Recognition of a Myxococcota glyoxalase-family protein by a nanobody

The target was a glyoxalase/fosfomycin resistance/dioxygenase domain-containing protein from Myxococcota, and the sequence used may represent just one domain of it.

Target sequence: MELCLLPVLDPRGAAPFYEQLGFVVVAADDEEVVMERPGLQLVLEKTDALEPDDGKPRLTLRVSLDVLDRVWKRDERDEPTLPGPTLSPEGAFEYRARDPSGNRVRITAPLPEPEGAA

Starting nanobody (VHH), 120 residues: QVQLVESGGGLVQPGGSLRLSCAASGFTLSDYDSSWVRQAPGEGFEWVSSITSDGSTYDGDSAKGRFTTSRDDAKNTLYLQMSNLQPEDTGVYYCATWKFPPRSPFIFSWGQGTQVTVSS

In silico complex, binder last:
């Protein structure tokens, strides 16, 4: 089980963003929300100020193509000129999202496999 | 009625060349981004190269310097020109198309594949 600690401005307010990425809440109080998905525990810790943005993702997650598309479409609804998912250098689809605090979250999805492939 | 059909595979000696075709029907290929992907026996899928709807090309590590992806809009066909083929290039080659439209579900299609065998 990997552990990720992520500073956020509002732990309870940020949880829904991560729920759409396959996390479930396992514990919560005013200072932190603990969430899990297979192989990863995420701790959203309250902070009054985020570290300066260095342009790098705070978290990279592999999701299904349906999840990646839904996250982009949620953002596109609010910002219609937002660029959609692209192909990564590894040949997977990727989308670079932001959580409610502005943290960079990179999500990837594998290419679908052809039917009948062995 | 969307269909992609690959052809042009076969048996070739090391150092040889092949041109694969992927004929699209039921849609306009240049409205989509497209990729070539391959699968060697007993292995996972490997991205070979892509061409965007506007014609820009991107190559995976295995394709750089040896393979060229192109599209003929009049024939609605995607091509993969392969040169200097080696035994490790053996596998089934698939074409794929995709689009992420705003406010509509993503679109993704595969062809059935064409076999390339490189053997002395």
């Amino acid at each position: 089980m990997e552990l990720c600690l992520l500073p956020v401005l509002d732990p309870r307010g940020a949880a829904p963003f991560y729920e759409q990425l396959g996390f479930v809440v396992v514990a919560a109080d005013d200072e932190e929300v603990v969430m899990e998905r297979p192989g990863l525990q995420l701790v959203l810790e309250k902070t009054d100020a985020l570290e300066p943005d260095d342009g790098k993702p705070r978290l990279t997650l592999r999701v299904s193509l349906d999840v990646l598309d839904r996250v982009w479409k949620r953002d596109e609804r609010d910002e219609p000129t937002l660029p959609g998912p692209t192909l990564s250098p590894e040949g997977a689809f990727e989308y670079r999202a932001r959580d409610p605090s502005g943290n960079r979250v990179r999500i990837t999805a594998p290419l679908p496999e052809p039917e009948g492939a062995a | 009625q969307v269909q992609l059909v690959e052809s042009g595979g076969g048996l070739v000696q090391p150092g040889g060349s092949l041109r694969l075709s992927c004929a699209a029907s039921g849609f306009t290929l240049s409205d989509y981004d497209s990729s070539w992907v391959r699968q060697a026996p007993g292995e996972g899928f490997e991205w070979v190269s892509s061409i965007t709807s506007d014609g820009s090309t991107y190559d995976g590590d295995s394709a750089k310097g040896r393979f060229t992806t192109s599209r003929d809009d009049a024939k609605n066909t995607l091509y993969l020109q392969m040169s200097n083929l080696q035994p490790e290039d053996t596998g089934v080659y698939y074409c794929a198309t995709w689009k992420f439209p705003p406010r509509s579900p993503f679109i993704f299609s595969w062809g059935q594949g064409t076999q390339v065998t490189v053997s002395s």

The site on the target had three parts. A helical stretch mixed the nonpolar L65, L68 and W72 with the charged D69, K73 and E76. Strands and adjoining loops ran from P85 through L87 to F93, and a proline-rich tail began at L111. Numbering is sequential along each chain and follows no antibody convention. All structures and binding outcomes described here were computed, not measured.

In the starting model, the binder's third complementarity-determining region (CDR3) reached all three parts, while its framework residues F45, W47, Y94 and W110 lay against the strand region and the tail. Each round made one mutation in the current lead, meaning the best design up to that point.

1. The first mutation was F108L, in CDR3, where the phenylalanine had rested against target F93, L111 and P112. For this binder, the change was predicted to be binding-neutral, and the starting design remained the current lead. Leucine reached only target P112, which suggested that the ring's contacts with F93 and L111 contributed little.

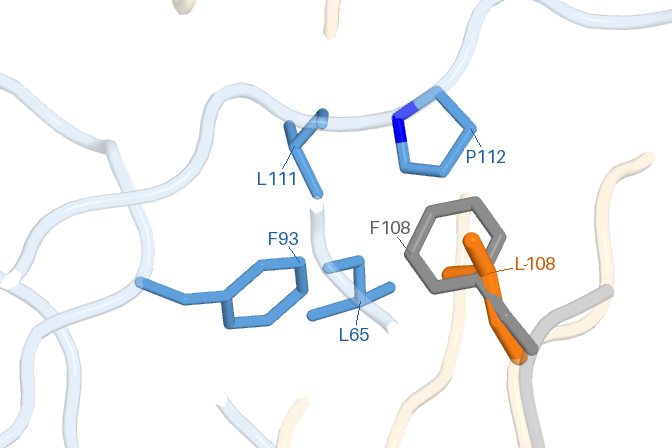
F108L beside target L65, F93, L111 and P112, with the old side chain in gray, the new one in orange and target residues in blue. These views use one predicted model apiece and draw its polar contacts as dashes; the text follows the consensus of the predictions, so the two can differ.

2. F108I replaced the same ring, the neighbor of target F93, L111 and P112, with a side chain branched close to the backbone. Compared with the current lead, it produced about equivalent predicted binding and was not kept. Isoleucine touched target L65, F93 and P112, while binder W110 lost its hydrogen bond to the backbone of target P112. Position 108 apparently had no need of an aromatic group.

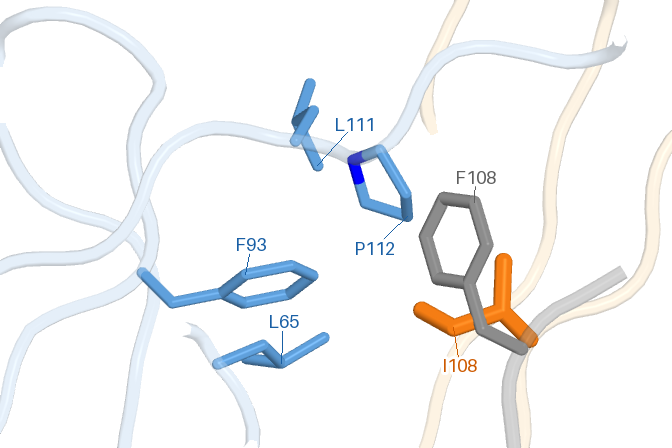
F108I with target L65, F93, L111 and P112.

3. F106I altered another CDR3 phenylalanine, which lay against L65, D66 and D69 in the target's helical stretch. The modelled hold on the target became neither tighter nor looser, so F106 stayed. Isoleucine retained target L65 and D69. Binder D33 and Y58 picked up target L87 and P89, respectively, whereas binder W47 left target L87, binder F108 left target L111, and the hydrogen bond from binder W110 disappeared. These gains and losses may have roughly cancelled.

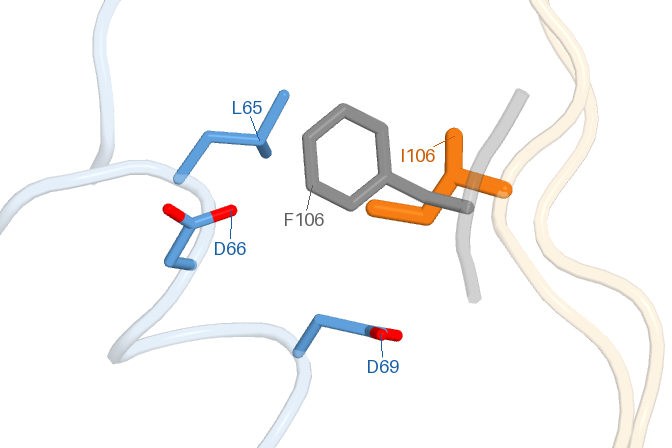
F106I with target L65, D66 and D69.

4. P101Y put tyrosine in place of a CDR3 proline whose backbone was hydrogen-bonded to target K73. Predicted binding moved upward, and the mutant became the current lead. Y101 kept the backbone bond and made no new contact of its own. Binder P102 now met target E76, while binder F100 and F106 lost touch with target L68 and D66, respectively. The contacts did not clearly explain the gain, although removing the constraint of the proline ring may have let the loop settle more favorably.

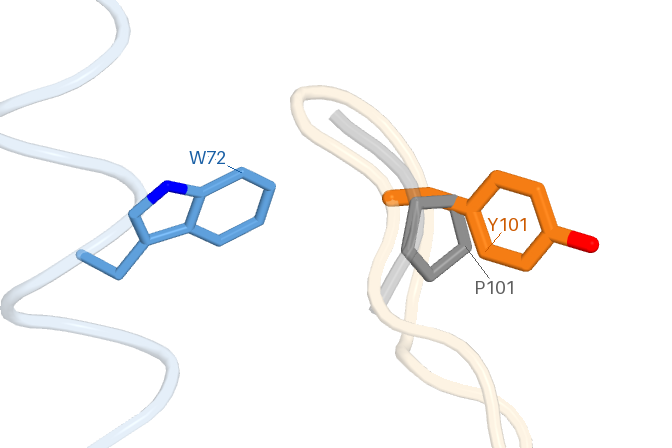
P101Y near target W72.

5. W98Y exchanged a CDR3 tryptophan, then in contact with target L87 and F93, for a smaller aromatic residue. The mutation was predicted to help binding and was carried forward with P101Y. Tyrosine kept both partners and extended to target L111 and P112. Binder D33 came against target L87 and hydrogen-bonded to its backbone, binder Y58 reached target S88, and binder F108 gave up target F93. Removing the bulky indole plausibly allowed the binder to sit more closely on the strands.

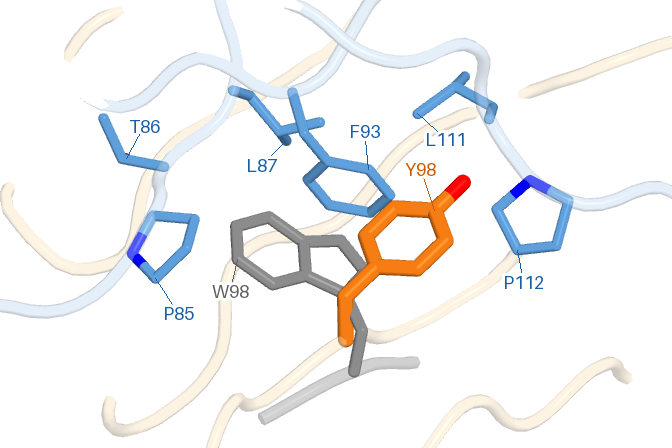
W98Y among target P85, T86, L87, F93, L111 and P112.

6. Y98R introduced a positive charge where the tyrosine had spanned target L87, F93, L111 and P112. Against the current lead, it produced far looser predicted binding and was discarded. The complex could not be modelled with confidence, so no contacts could be assigned to the arginine. A likely cause was the cost of stripping water from a charged group on a nonpolar patch that offered no countercharge.

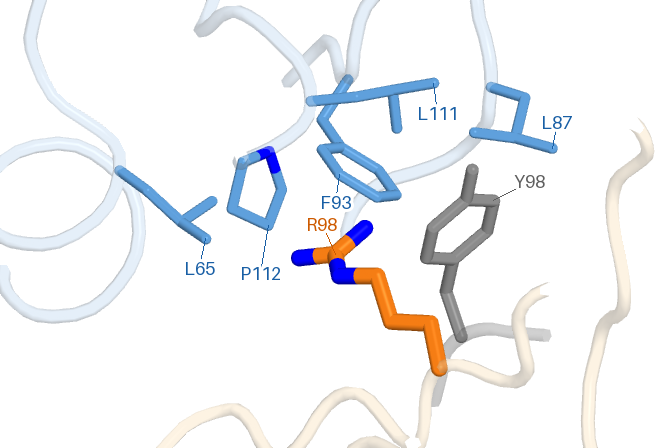
Y98R with target L65, L87, F93, L111 and P112.

7. F100V shortened a CDR3 side chain that, in the current lead, lay among target L65, L68, D69, W72, P85 and F93. The computed effect was a looser hold, and F100 was retained. Valine reached only target W72. Binder F106 gained target W72 and P85, and binder F108 regained target F93, without making up the loss. Valine was presumably too short to bridge the helical and strand regions as the phenyl ring had done.

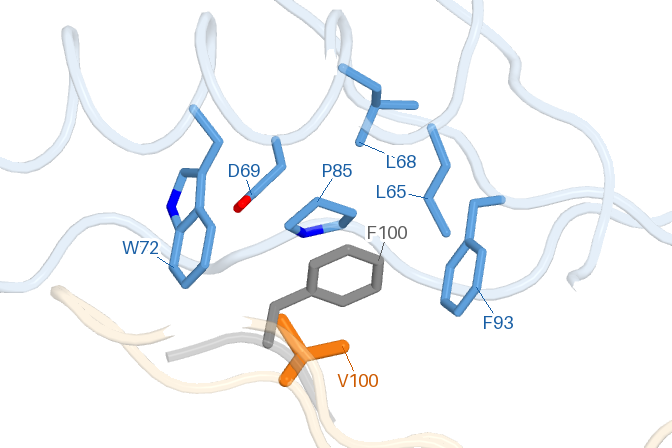
F100V among target L65, L68, D69, W72, P85 and F93.

8. R103P replaced the CDR3 arginine that formed a salt bridge with target E76. In the model, binding moved sharply downward, and the current lead stood. Proline found no lasting partner on the target. The backbone hydrogen bonds from binder Y101 and S104 to target K73 also vanished, as did the contact of binder F100 with target D69. Proline restricts the backbone and lacks an amide hydrogen, so it probably distorted the loop as well as removing the charge. This round could not separate the two effects.

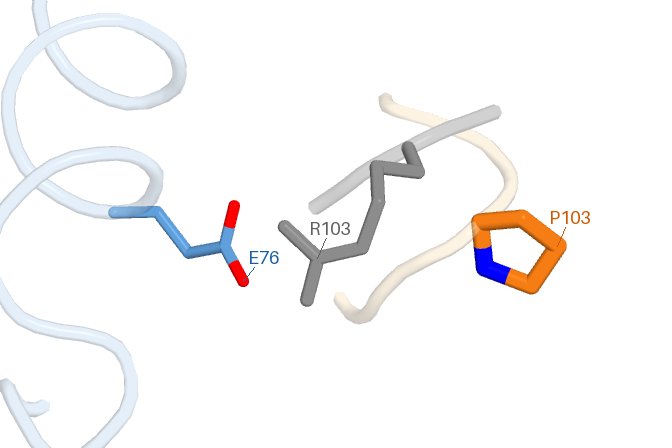
R103P with target E76.

9. F100D placed a carboxylate at the position whose ring had contacted target L65, L68, D69, W72, P85 and F93. It was predicted to hinder binding severely and was rejected. Aspartate merely grazed target W72. Binder F106 gained target P85 and F93, but binder Y98 lost target P112, and binder P102 lost target W72 and E76. Aspartate shared valine's lack of reach, and its charge, ill suited to a largely nonpolar surface bordered by target D69, may explain why it fared worse still.

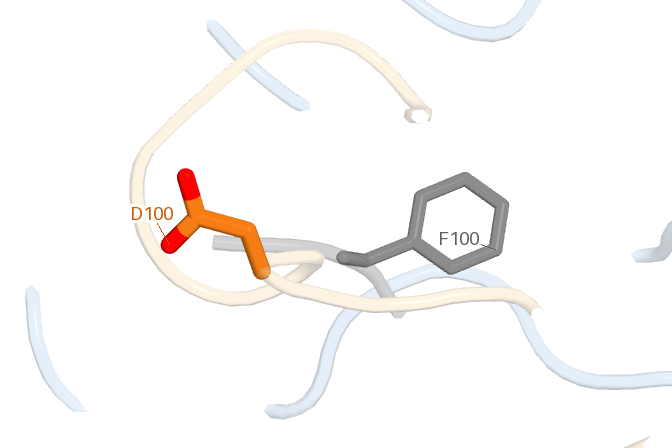
F100D, with the previous binder superimposed on the new pose.

10. Y98S removed the ring that lay across target L87, F93, L111 and P112, leaving a small polar side chain. Predicted binding was about equivalent to that of the current lead, which kept Y98. Serine touched only target F93, but binder F108 took up contacts with target F93 and L111. Binder D33 lost its hydrogen bond to target L87, and binder W47 lost target L111. Compensation by F108 may have covered for the missing ring. The result also suggested that the gain in round 5 owed more to removing tryptophan than to tyrosine's particular contacts.

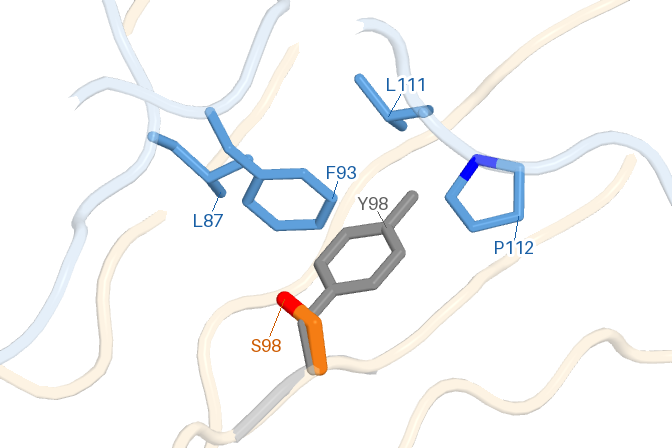
Y98S with target L87, F93, L111 and P112.

11. S50A deleted the hydroxyl of a CDR2 serine that only brushed target L87. The predicted hold was neither tighter nor looser, and serine stayed. Alanine made the same glancing contact and no other contact changed, so the hydroxyl appeared to do little at the interface.

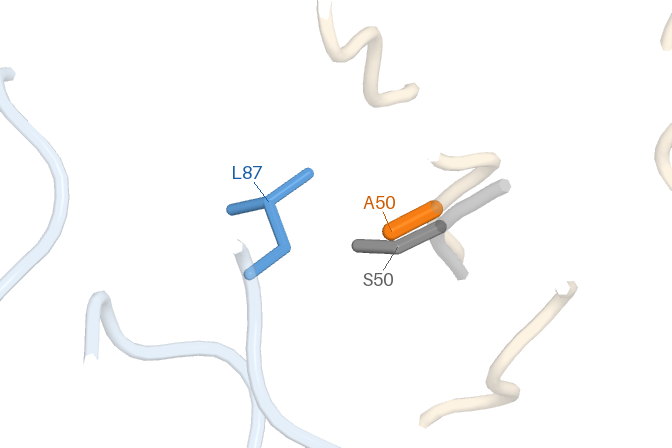
S50A beside target L87.

12. P102Q substituted a flexible, polar residue for the CDR3 proline that sat against target W72 and E76. Computed binding moved downward, and the mutation was dropped. Glutamine touched target E76 and hydrogen-bonded to it but no longer met W72. Binder R103 lost its salt bridge to E76, and binder D33 lost its hydrogen bond to target L87. The new bond was probably a poor exchange for the ion pair and the contact with tryptophan, and proline's rigidity may also have helped to position R103.

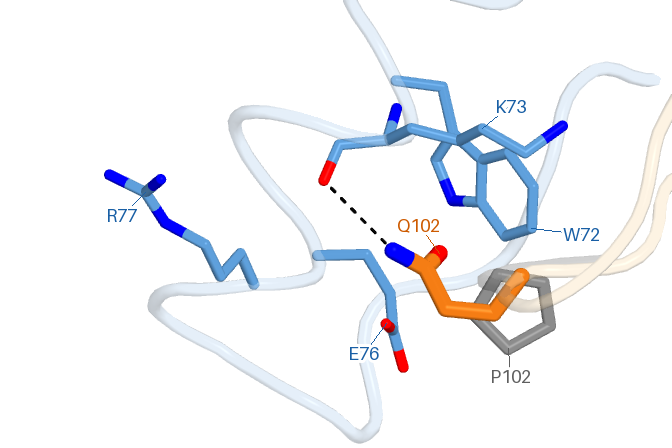
P102Q with target W72, K73, E76 and R77.

13. S50V brought a larger nonpolar group to the CDR2 position where serine had skimmed target L87. For this binder it was binding-neutral in the prediction and was not adopted. Valine made fuller contact with L87. Binder F106 traded target D69 for F93 and P112, and binder F108 gained target E113, while binder D33 lost its hydrogen bond and binder W47 lost target L111. With serine, alanine and valine performing alike, position 50 seemed permissive toward small side chains.

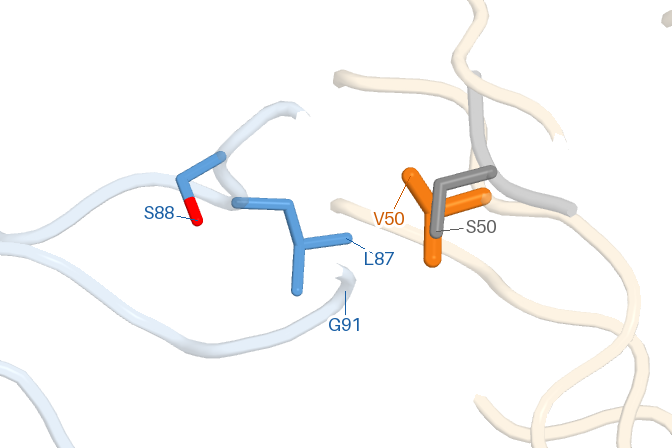
S50V with target L87, S88 and G91.

14. D33M changed a CDR1 aspartate that touched target L87 and hydrogen-bonded to its backbone. Compared with the current lead, it produced tighter predicted binding and was carried forward with W98Y and P101Y. Methionine gave up the hydrogen bond and lay along target T86, L87 and F93, while binder framework residue V37 gained target P114. A flexible nonpolar chain likely suited this strand surface better than a carboxylate, whose hydrogen bond may not have repaid the cost of partial burial.

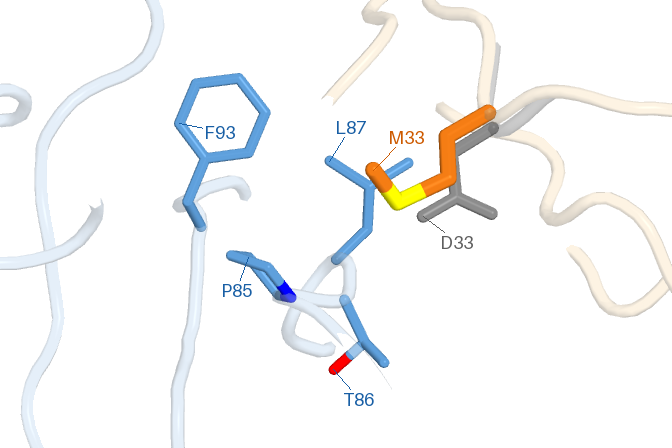
D33M with target P85, T86, L87 and F93.

15. I107E introduced a negative charge at a CDR3 position where isoleucine had no persistent contact with the target. The modelled hold became tighter, and this design became the current lead. Glutamate had no persistent partner either, so the contacts did not explain the improvement. An indirect effect on loop shape or overall charge was possible but untested.

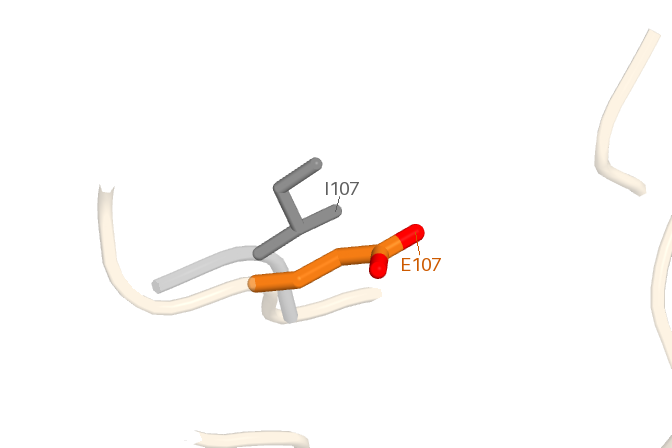
Close-up of I107E in the binder.

16. Y58S trimmed a CDR2 tyrosine that covered target L87, S88 and P89. Predicted binding moved neither up nor down to any clear degree, and Y58 was kept. Serine retained only target P89, and binder W47 lost target L111. The ring's extra coverage appeared dispensable, perhaps because binder M33 also lay against target L87.

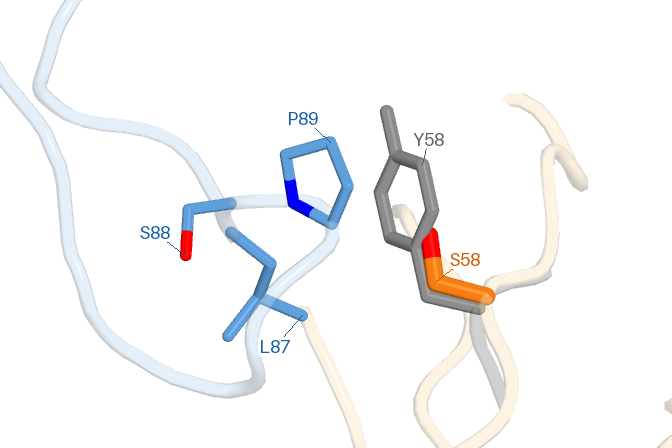
Y58S with target L87, S88 and P89.

17. F108V shortened the CDR3 phenylalanine that by then lay along P112, E113 and P114 of the target's tail. For this binder, the mutation was predicted to be binding-neutral, leaving the current lead unchanged. Valine touched only target P112. Every residue tried at position 108 had preserved that contact, which suggested that a modest nonpolar side chain was sufficient there.

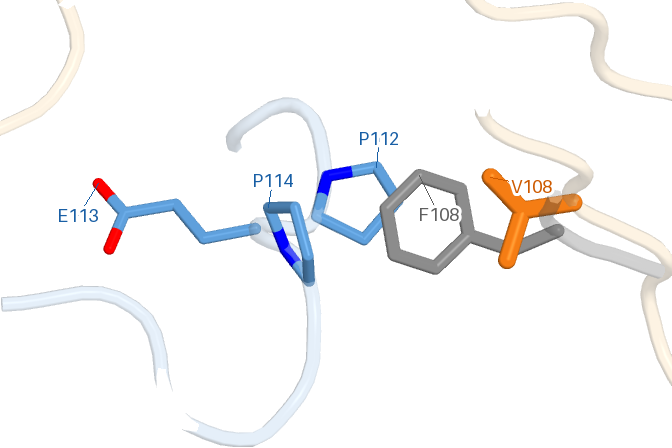
F108V with target P112, E113 and P114.

The best design overall emerged from round 15 and carried D33M, W98Y, P101Y and I107E. Its predicted binding was far better than that of the starting nanobody, and its interface was modelled with confidence.

Final sequence: QVQLVESGGGLVQPGGSLRLSCAASGFTLSDYMSSWVRQAPGEGFEWVSSITSDGSTYDGDSAKGRFTTSRDDAKNTLYLQMSNLQPEDTGVYYCATYKFYPRSPFEFSWGQGTQVTVSS

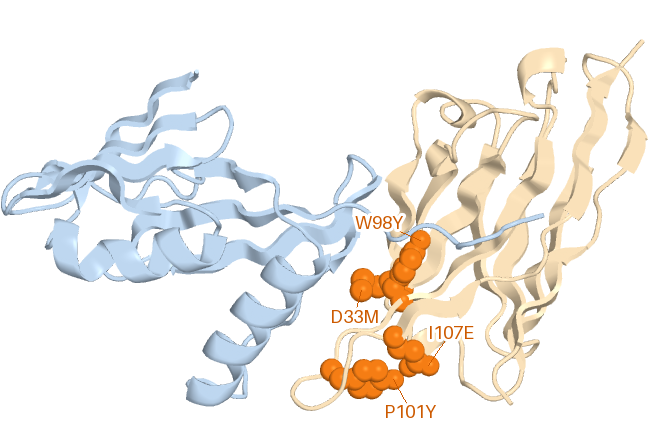
The whole final complex, with the target in pale blue, the binder in pale orange and the side chains that differ from the start as orange spheres.

Taken together, the predictions favored a binder that covered the target's nonpolar surface while preserving the polar contacts on its helical stretch. At binder position 100 they favored a large nonpolar ring, spanning from target L65, L68 and W72 to P85 and F93. Beside it they favored binder P102 against target W72, binder R103 paired with target E76, and a loop shape that presented the backbone of positions 101 and 104 to target K73. Over target L87 and F93, methionine was preferred to aspartate at binder position 33, and position 98 did best with an uncharged residue smaller than tryptophan, either tyrosine or serine. Tyrosine at 101 and glutamate at 107 were also favored, for reasons the contacts left unclear.

Binder positions 50, 58, 106 and 108 touched the target yet tolerated every replacement tried, and the framework contacts were never tested by mutation. The changes to avoid, according to the predictions, were a short or acidic side chain at 100, arginine at 98, glutamine in place of the proline at 102, and proline in place of the arginine at 103.